A binder for this site on an HTH cro/C1-type domain-containing protein had to cover nonpolar surface while accommodating the polar groups around it. The target's helices presented V43, I47, L57 and F61, with W62 and P63 in an adjoining loop. Target S42 and N44 offered hydrogen bonds at one end of the site, while D58 and E64 made the other acidic. All structures and effects on binding described here were computed with a model, and none was measured.

Target sequence: MKNLKMKAARASKDLSQEDLAQLVGVSRQTISAIEKGNYNPSVNLCIGICQALDKTLDDLFWPEN

Starting binder sequence: MSEDEFERNVLEQLLETFKRRIRKKFPNDPGAEAAIRRLEALFASLFARGTYSYDFLNFLFGKFIELFSKAKSAKELLDKVEEAVREYLASQ

Predicted structure:
């Protein structure tokens, strides 16, 4: 499942995938894979992304419907 | 931040996320606040035991979401969550 909420949150902060990757300490490819639904991040990575984007776990990583 | 401090922070954020979701799903359930206090007690025991390894945190997040989707009441949810945590810890 694509993570459109994460993509939107990243875009709203005017961050590229590379920018976010550097902030959370992973590769750009990892960020891309998460947004495409091709990689299920650990909860620790989920929290790091939430902190970088000023969002909560249930904003970005809770399955909706 | 040390790895241990980060993992404690993850456990805290899981607790707050779970409490928020329980209140949202069960807004008219008279047992919801009691269930939340049970969840807080469970998490307090996890903090005290140092039970917040990487594998456990991933298990807890995934298992809670699974049980949450199926639960018809906040009490049922917490009964199942406590059982799942006990079973996980017993298998370690």

The 92-residue minibinder met the target through helices 1 and 3. Each mutant was made from, and compared with, the current lead, initially this starting design. All replacements were in the binder.

## Mutant 1

F6→S, E7→D and Q13→K in helix 1 accompanied F61→I in helix 3. Binder F6 had rested on target N44 and I47, E7 had grazed N44, Q13 had touched I47, and F61 had covered target V43 and L57. The mutant ranked far lower. No reliable complex was predicted, possibly because two aromatic contacts were removed together.

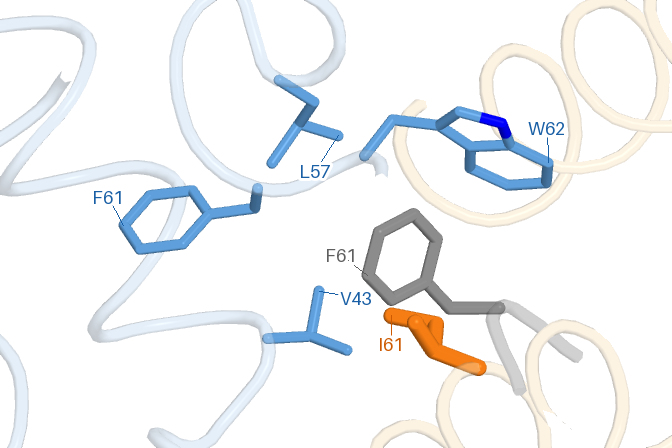
F61→I beside target V43, L57, F61 and W62, with the old side chain gray, the new one orange and target residues blue. Only one of the repeated predictions is pictured each time, with dashes for its possible hydrogen bonds; only those that persist from model to model count as bonds in the text.

## Mutant 2

L14→F altered a residue at the fringe of target V43 and L57, while Y54→H and N58→F replaced the hydrogen-bond partners of target S42 and the V43 backbone. This combination underperformed in silico. The model could not place it with confidence, so crowding by the new phenylalanines remained a conjecture.

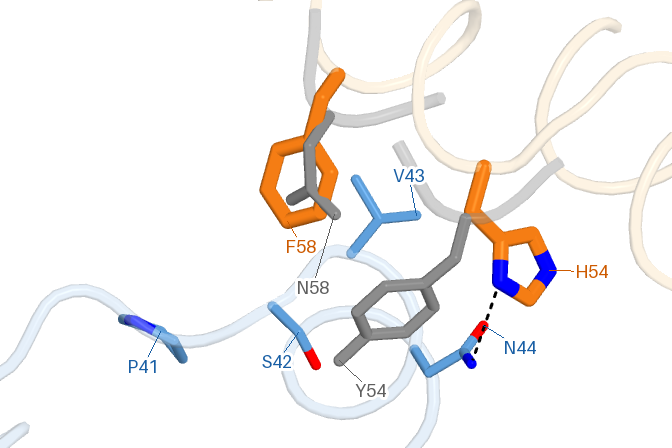
N58→F and Y54→H near target P41, S42, V43 and N44.

## Mutant 3

F6→H, F61→I and I65→Q changed residues that had lain against target N44 and I47, V43 and L57, and W62 and P63, respectively. Predicted affinity fell sharply, and the binder's placement was uncertain. Thinning the nonpolar surface across the whole site was a plausible cause.

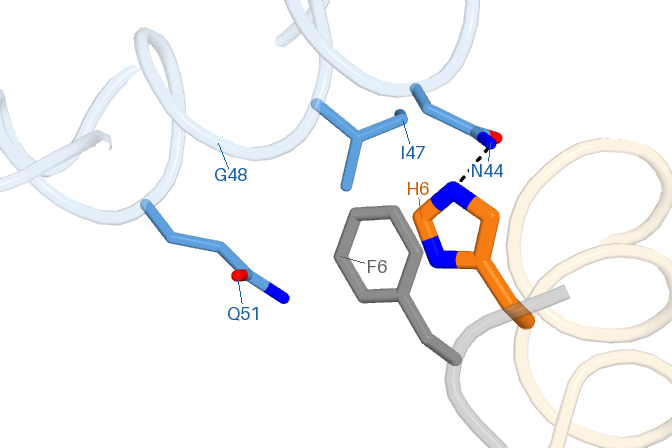
F6→H beside target N44, I47, G48 and Q51.

## Mutant 4

R21→K was paired with F61→W. Binder R21 had formed salt bridges with target D58 and E64, hydrogen-bonded to the D58 backbone and touched W62; binder F61 had covered target V43 and L57. The pair scored far above the start and became the current lead.

Binder W61 kept the old contacts and also reached target F61 and W62. K21 lay against target D58 and W62 without the salt bridges, and binder R20 gained contact with target T56. The larger indole probably filled the hydrophobic patch better, although neither replacement was tested alone.

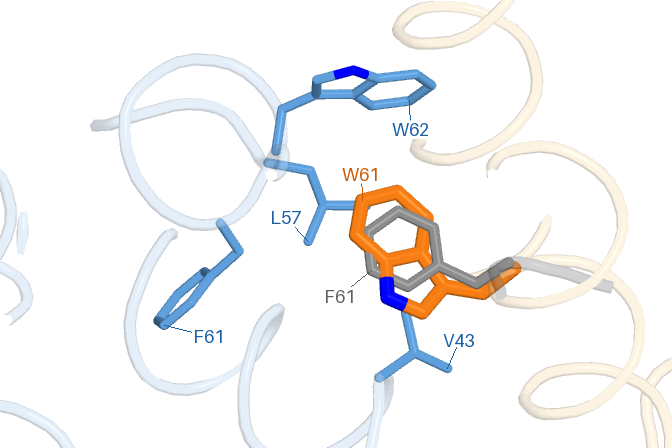
F61→W among target V43, L57, F61 and W62.

## Mutant 5

V10→N and L14→H made helix 1 more polar where V10 had touched target N44 and I47, and L14 had skimmed target V43 and L57. The result ranked far worse than the current lead and gave no dependable pose. Burying polar groups without suitable partners may have been costly.

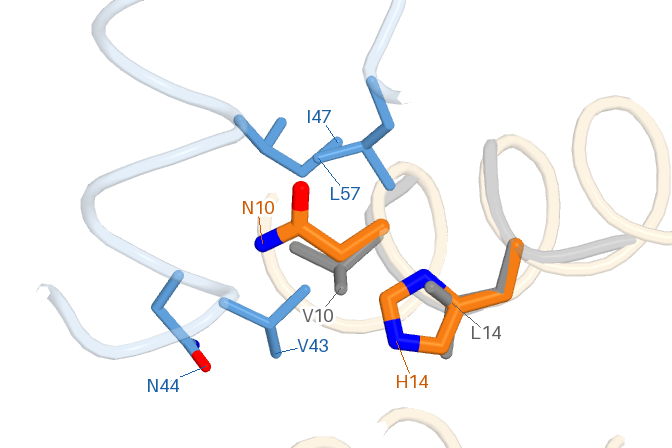
V10→N and L14→H laid onto the earlier design's pose, with target V43, N44, I47 and L57.

## Mutant 6

R20→D reversed a charge that had paired with target D58 beside T56, and W61→Y shrank the ring spanning target V43, L57, F61 and W62. Predicted affinity fell steeply. With no trustworthy complex to inspect, repulsion from target D58 and reduced hydrophobic coverage were both possible explanations.

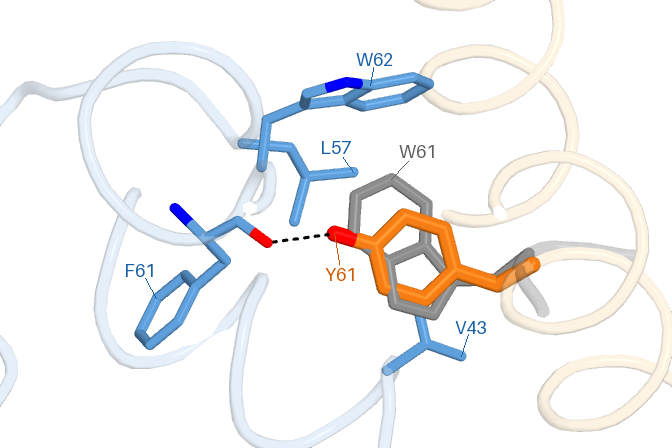
W61→Y among target V43, L57, F61 and W62.

## Mutant 7

T17→S removed a methyl group from a residue contacting target L57, D58 and W62, while I65→N changed one resting on target W62 and P63. The mutant scored far below the current lead, and its pose was unresolved. Both replacements withdrew nonpolar surface from around target W62, which may explain the drop.

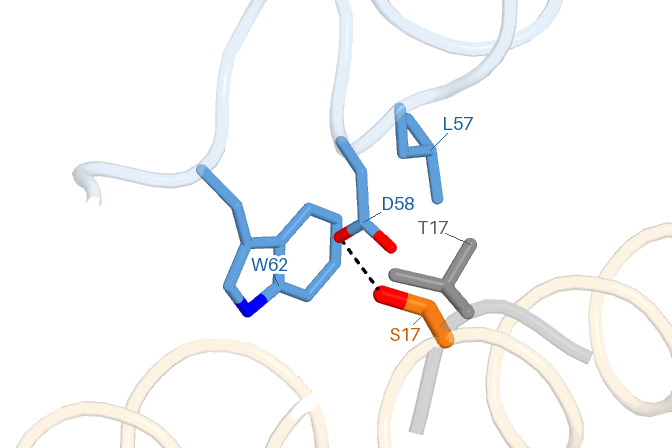
T17→S beside target L57, D58 and W62.

## Mutant 8

Y54→N and N58→F sat a turn apart in helix 3. Y54 had leaned on target S42 and N44; N58 had touched target S42 and hydrogen-bonded to N44 and the V43 backbone. The pair ranked much lower.

N54 only grazed target N44, and F58 met target S42 with neither hydrogen bond, although binder L57 gained contact with target V43. A phenyl ring cannot satisfy a backbone polar group, a likely part of the penalty.

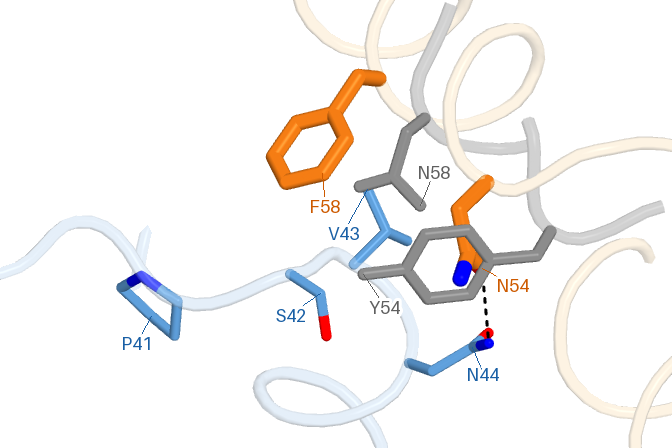
N58→F and Y54→N near target P41, S42, V43 and N44.

## Mutant 9

This mutant combined E7→R, K21→Y, Y54→V and L57→I. K21 had contacted target D58 and W62, and Y54 target S42 and N44. Binder E7 and L57 had brushed target N44, the latter also V43. It underperformed heavily in silico. No convincing pose emerged, leaving the cause unexplained.

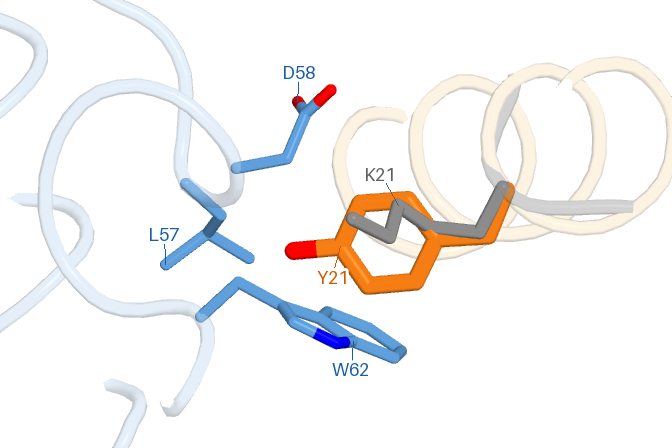
K21→Y laid onto the earlier design's pose, with target L57, D58 and W62.

## Mutant 10

E7→N, I36→L, N58→Q and I65→Q spanned three helices. E7 had grazed target N44, and I36 in helix 2 had no consistent target contact. N58 had engaged target S42, V43 and N44, and I65 target W62 and P63. The mutant ranked lower.

Q58 retained only the hydrogen bond to the target V43 backbone, while the other positions kept their contact patterns. The contacts lost at 58, or the polar Q65 against target W62 and P63, could have been responsible.

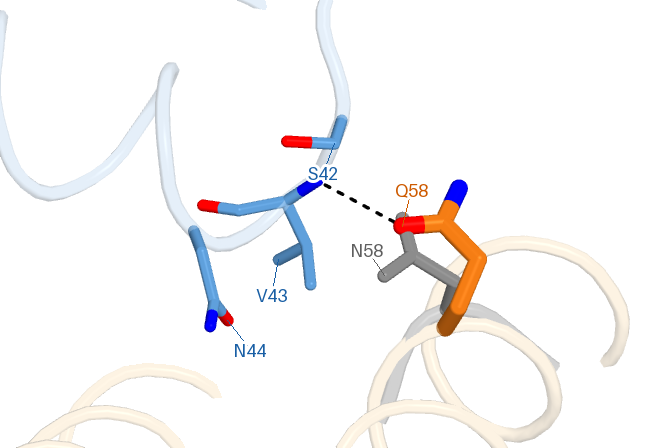
N58→Q beside target S42, V43 and N44.

## Mutant 11

The replacements were F6→Y, R20→L, N58→H and F68→Y. F6 had covered target N44 and I47, R20 had paired with target D58, N58 had hydrogen-bonded to target V43 and N44, and F68 had touched target W62. Predicted affinity fell a long way, with no reliable pose. Disruption of the salt bridge and hydrogen bonds was one possibility.

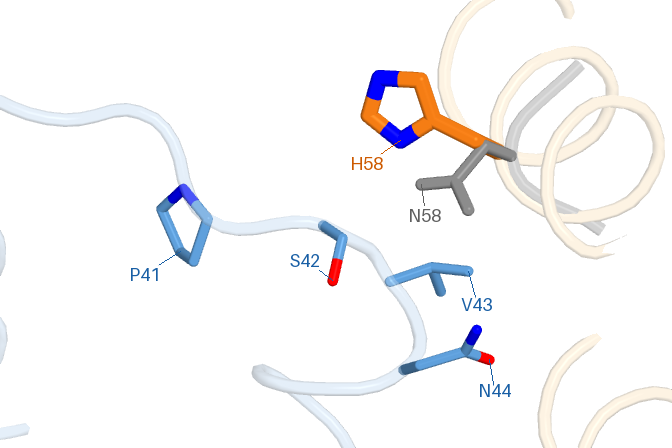
N58→H near target P41, S42, V43 and N44.

## Mutant 12

V10→L enlarged a residue against target N44 and I47, L57→T changed one skimming target V43 and N44, and F68→T removed a ring from beside target W62. The mutant ranked far worse and could not be confidently positioned. Crowding at 10 or lost coverage at 68 might have contributed.

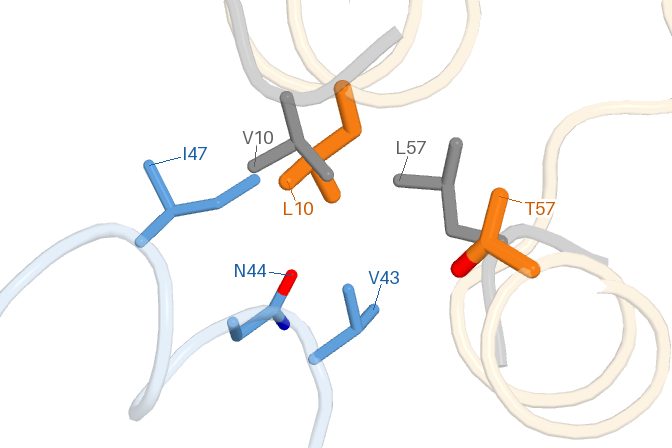
V10→L and L57→T near target V43, N44 and I47.

## Mutant 13

K21→Q came with Y54→A, L57→S and N58→Q. K21 had lain against target D58 and W62, while the three helix 3 residues had faced the target stretch from S42 to N44. This mutant outperformed the current lead in silico, and all four replacements were carried forward.

Q21 hydrogen-bonded to target W62, and Q58 held both target S42 and the V43 backbone bond. A54 and S57 made only glancing contact, and binder E7 gained a hydrogen bond to target N44. Smaller neighbors may have let Q58 settle better than in mutant 10, though this mutant also retained I65.

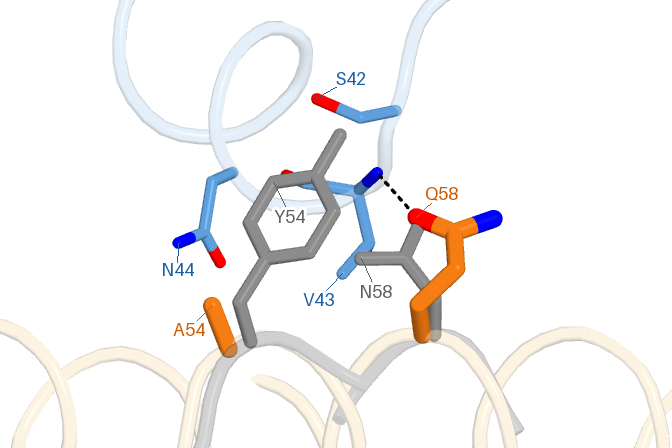
N58→Q and Y54→A beside target S42, V43 and N44.

## Mutant 14

A54→V, Q58→A and I65→V all lay in helix 3. A54 had grazed target N44, Q58 had engaged target S42 and the V43 backbone, and I65 had covered target W62 and P63. The mutant scored far below the current lead.

V54 and V65 kept the same partners, but A58 lost the hydrogen bond and binder F6 lost target I47. Removing the polar anchor probably loosened this end of the interface, although the shorter V65 may also have mattered.

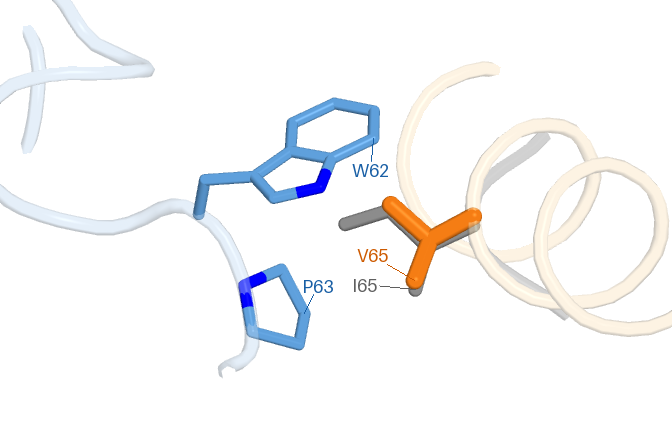
I65→V against target W62 and P63.

## Mutant 15

Q21→R and Q58→N restored two starting residues in place of glutamines that had hydrogen-bonded to target W62 and the V43 backbone. Predicted affinity fell. R21 traded its hydrogen bond for salt bridges with target D58 and E64, and N58 matched the contacts of Q58, so the contacts offered no clear explanation.

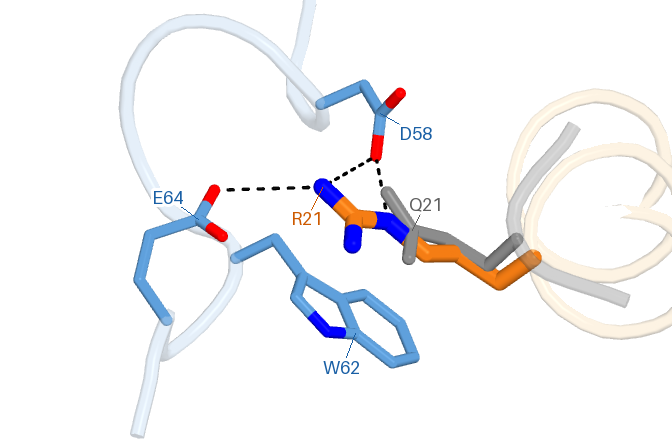
Q21→R beside target D58, W62 and E64.

## Mutant 16

F18→R and Q21→L changed two helix 1 residues that had touched target W62, Q21 also through a hydrogen bond. The pair ranked far lower, with no dependable complex. Putting a charge where a phenyl ring had met the target's indole was a likely liability.

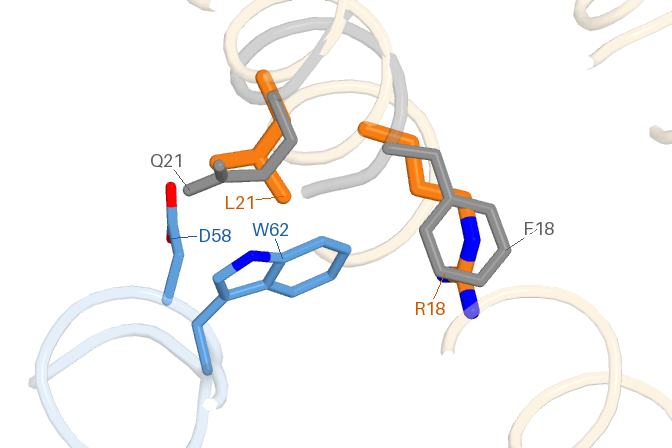
Q21→L and F18→R laid onto the earlier design's pose, with target D58 and W62.

## Mutant 17

N9→F was combined with Q58→K and F68→E. N9 had scarcely reached target I47 and Q51, Q58 had bonded to the target V43 backbone, and F68 had rested on target W62. The mutant underperformed in silico.

F9 made fuller contact with target I47 and Q51, and binder Q21 reached target D58, but K58 lost the hydrogen bond and E68 set a carboxylate against target W62. Those two changes may have outweighed any benefit at 9.

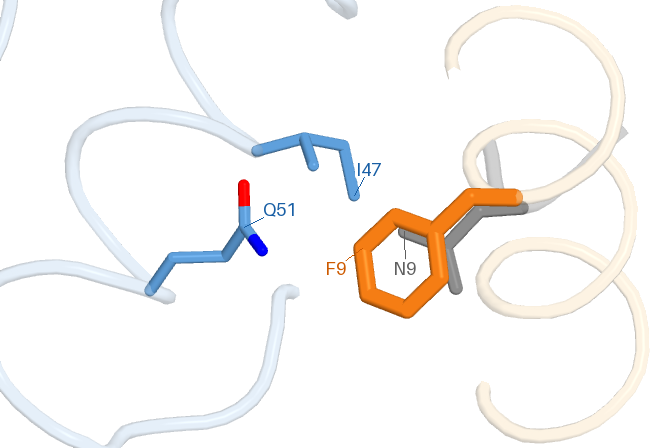
N9→F beside target I47 and Q51.

## Mutant 18

Q21→E, A54→D, I65→M and A90→R were made together. Q21 had hydrogen-bonded to target W62, A54 had brushed target N44, I65 had covered target W62 and P63, and A90 in helix 4 had no persistent contact. The result ranked worse.

E21 kept its hydrogen bond but brought negative charge close to target D58. D54 bonded to target N44, while binder F6, E7 and Q58 lost contacts with target I47, N44 and S42, respectively. M65 kept its partners and R90 gained none. Repulsion and the disturbed contacts were both plausible causes.

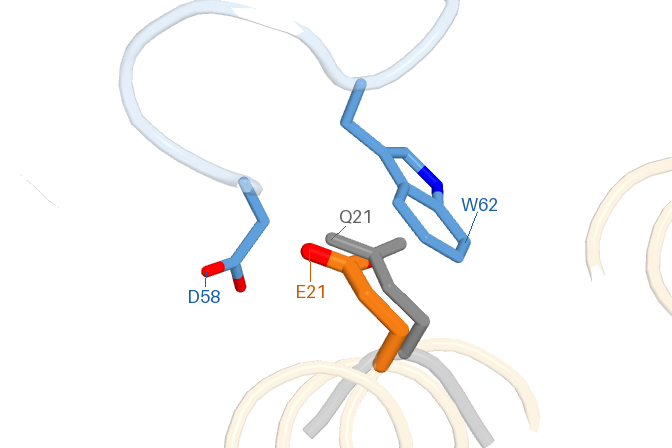
Q21→E beside target D58 and W62.

## Mutant 19

N9→Y changed the residue at the edge of target I47 and Q51, while Q21→R and F68→H changed two neighbors of target W62. Predicted affinity rose, and the mutant became the current lead.

Y9 lay against target I47 and Q51, H68 stayed on target W62, and R21 formed salt bridges with target D58 and E64. Binder K24 also paired with target D58. Added coverage and complementary charge probably helped, but no replacement was isolated, and R21 had also appeared in the lower-ranked mutant 15.

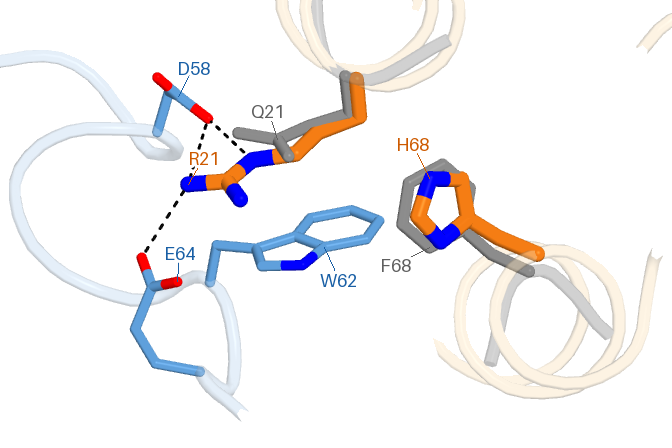
Q21→R and F68→H near target D58, W62 and E64.

## The resulting design and the target's preferences

Mutant 19 was the best overall, ranking far higher than the start with a confidently predicted interface. It carried N9→Y, Y54→A, L57→S, N58→Q, F61→W and F68→H, with position 21 back at its original arginine.

Final binder sequence: MSEDEFERYVLEQLLETFKRRIRKKFPNDPGAEAAIRRLEALFASLFARGTYSADFSQFLWGKFIELHSKAKSAKELLDKVEEAVREYLASQ

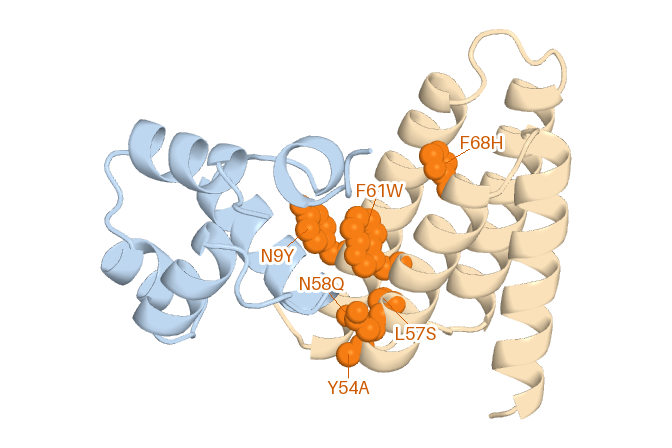
The final complex, with the target pale blue, the binder pale orange and side chains that differ from the start as orange spheres.

The predictions, all drawn from combined replacements, favored a large aromatic at binder position 61, where tryptophan spanned target V43, L57, F61 and W62. They favored surrounding target W62 with binder T17, F18, F64, I65 and a ring at 68, and covering target I47 with binder F6, V10, Q13 and an aromatic at 9.

At the polar ends, they favored an amide at binder 58 that could hydrogen-bond to the target V43 backbone, best as glutamine alongside small residues at 54 and 57, with binder E7 bonding to target N44. Basic residues at binder 21 and 24 complemented the target's acidic end, although glutamine also served at 21.

Lower-ranked designs suggested avoiding side chains at binder 58 that forfeit the backbone bond, smaller residues at 61, polar replacements at 6, 10, 14, 18 or 65, and acids at 20 or 21 near target D58.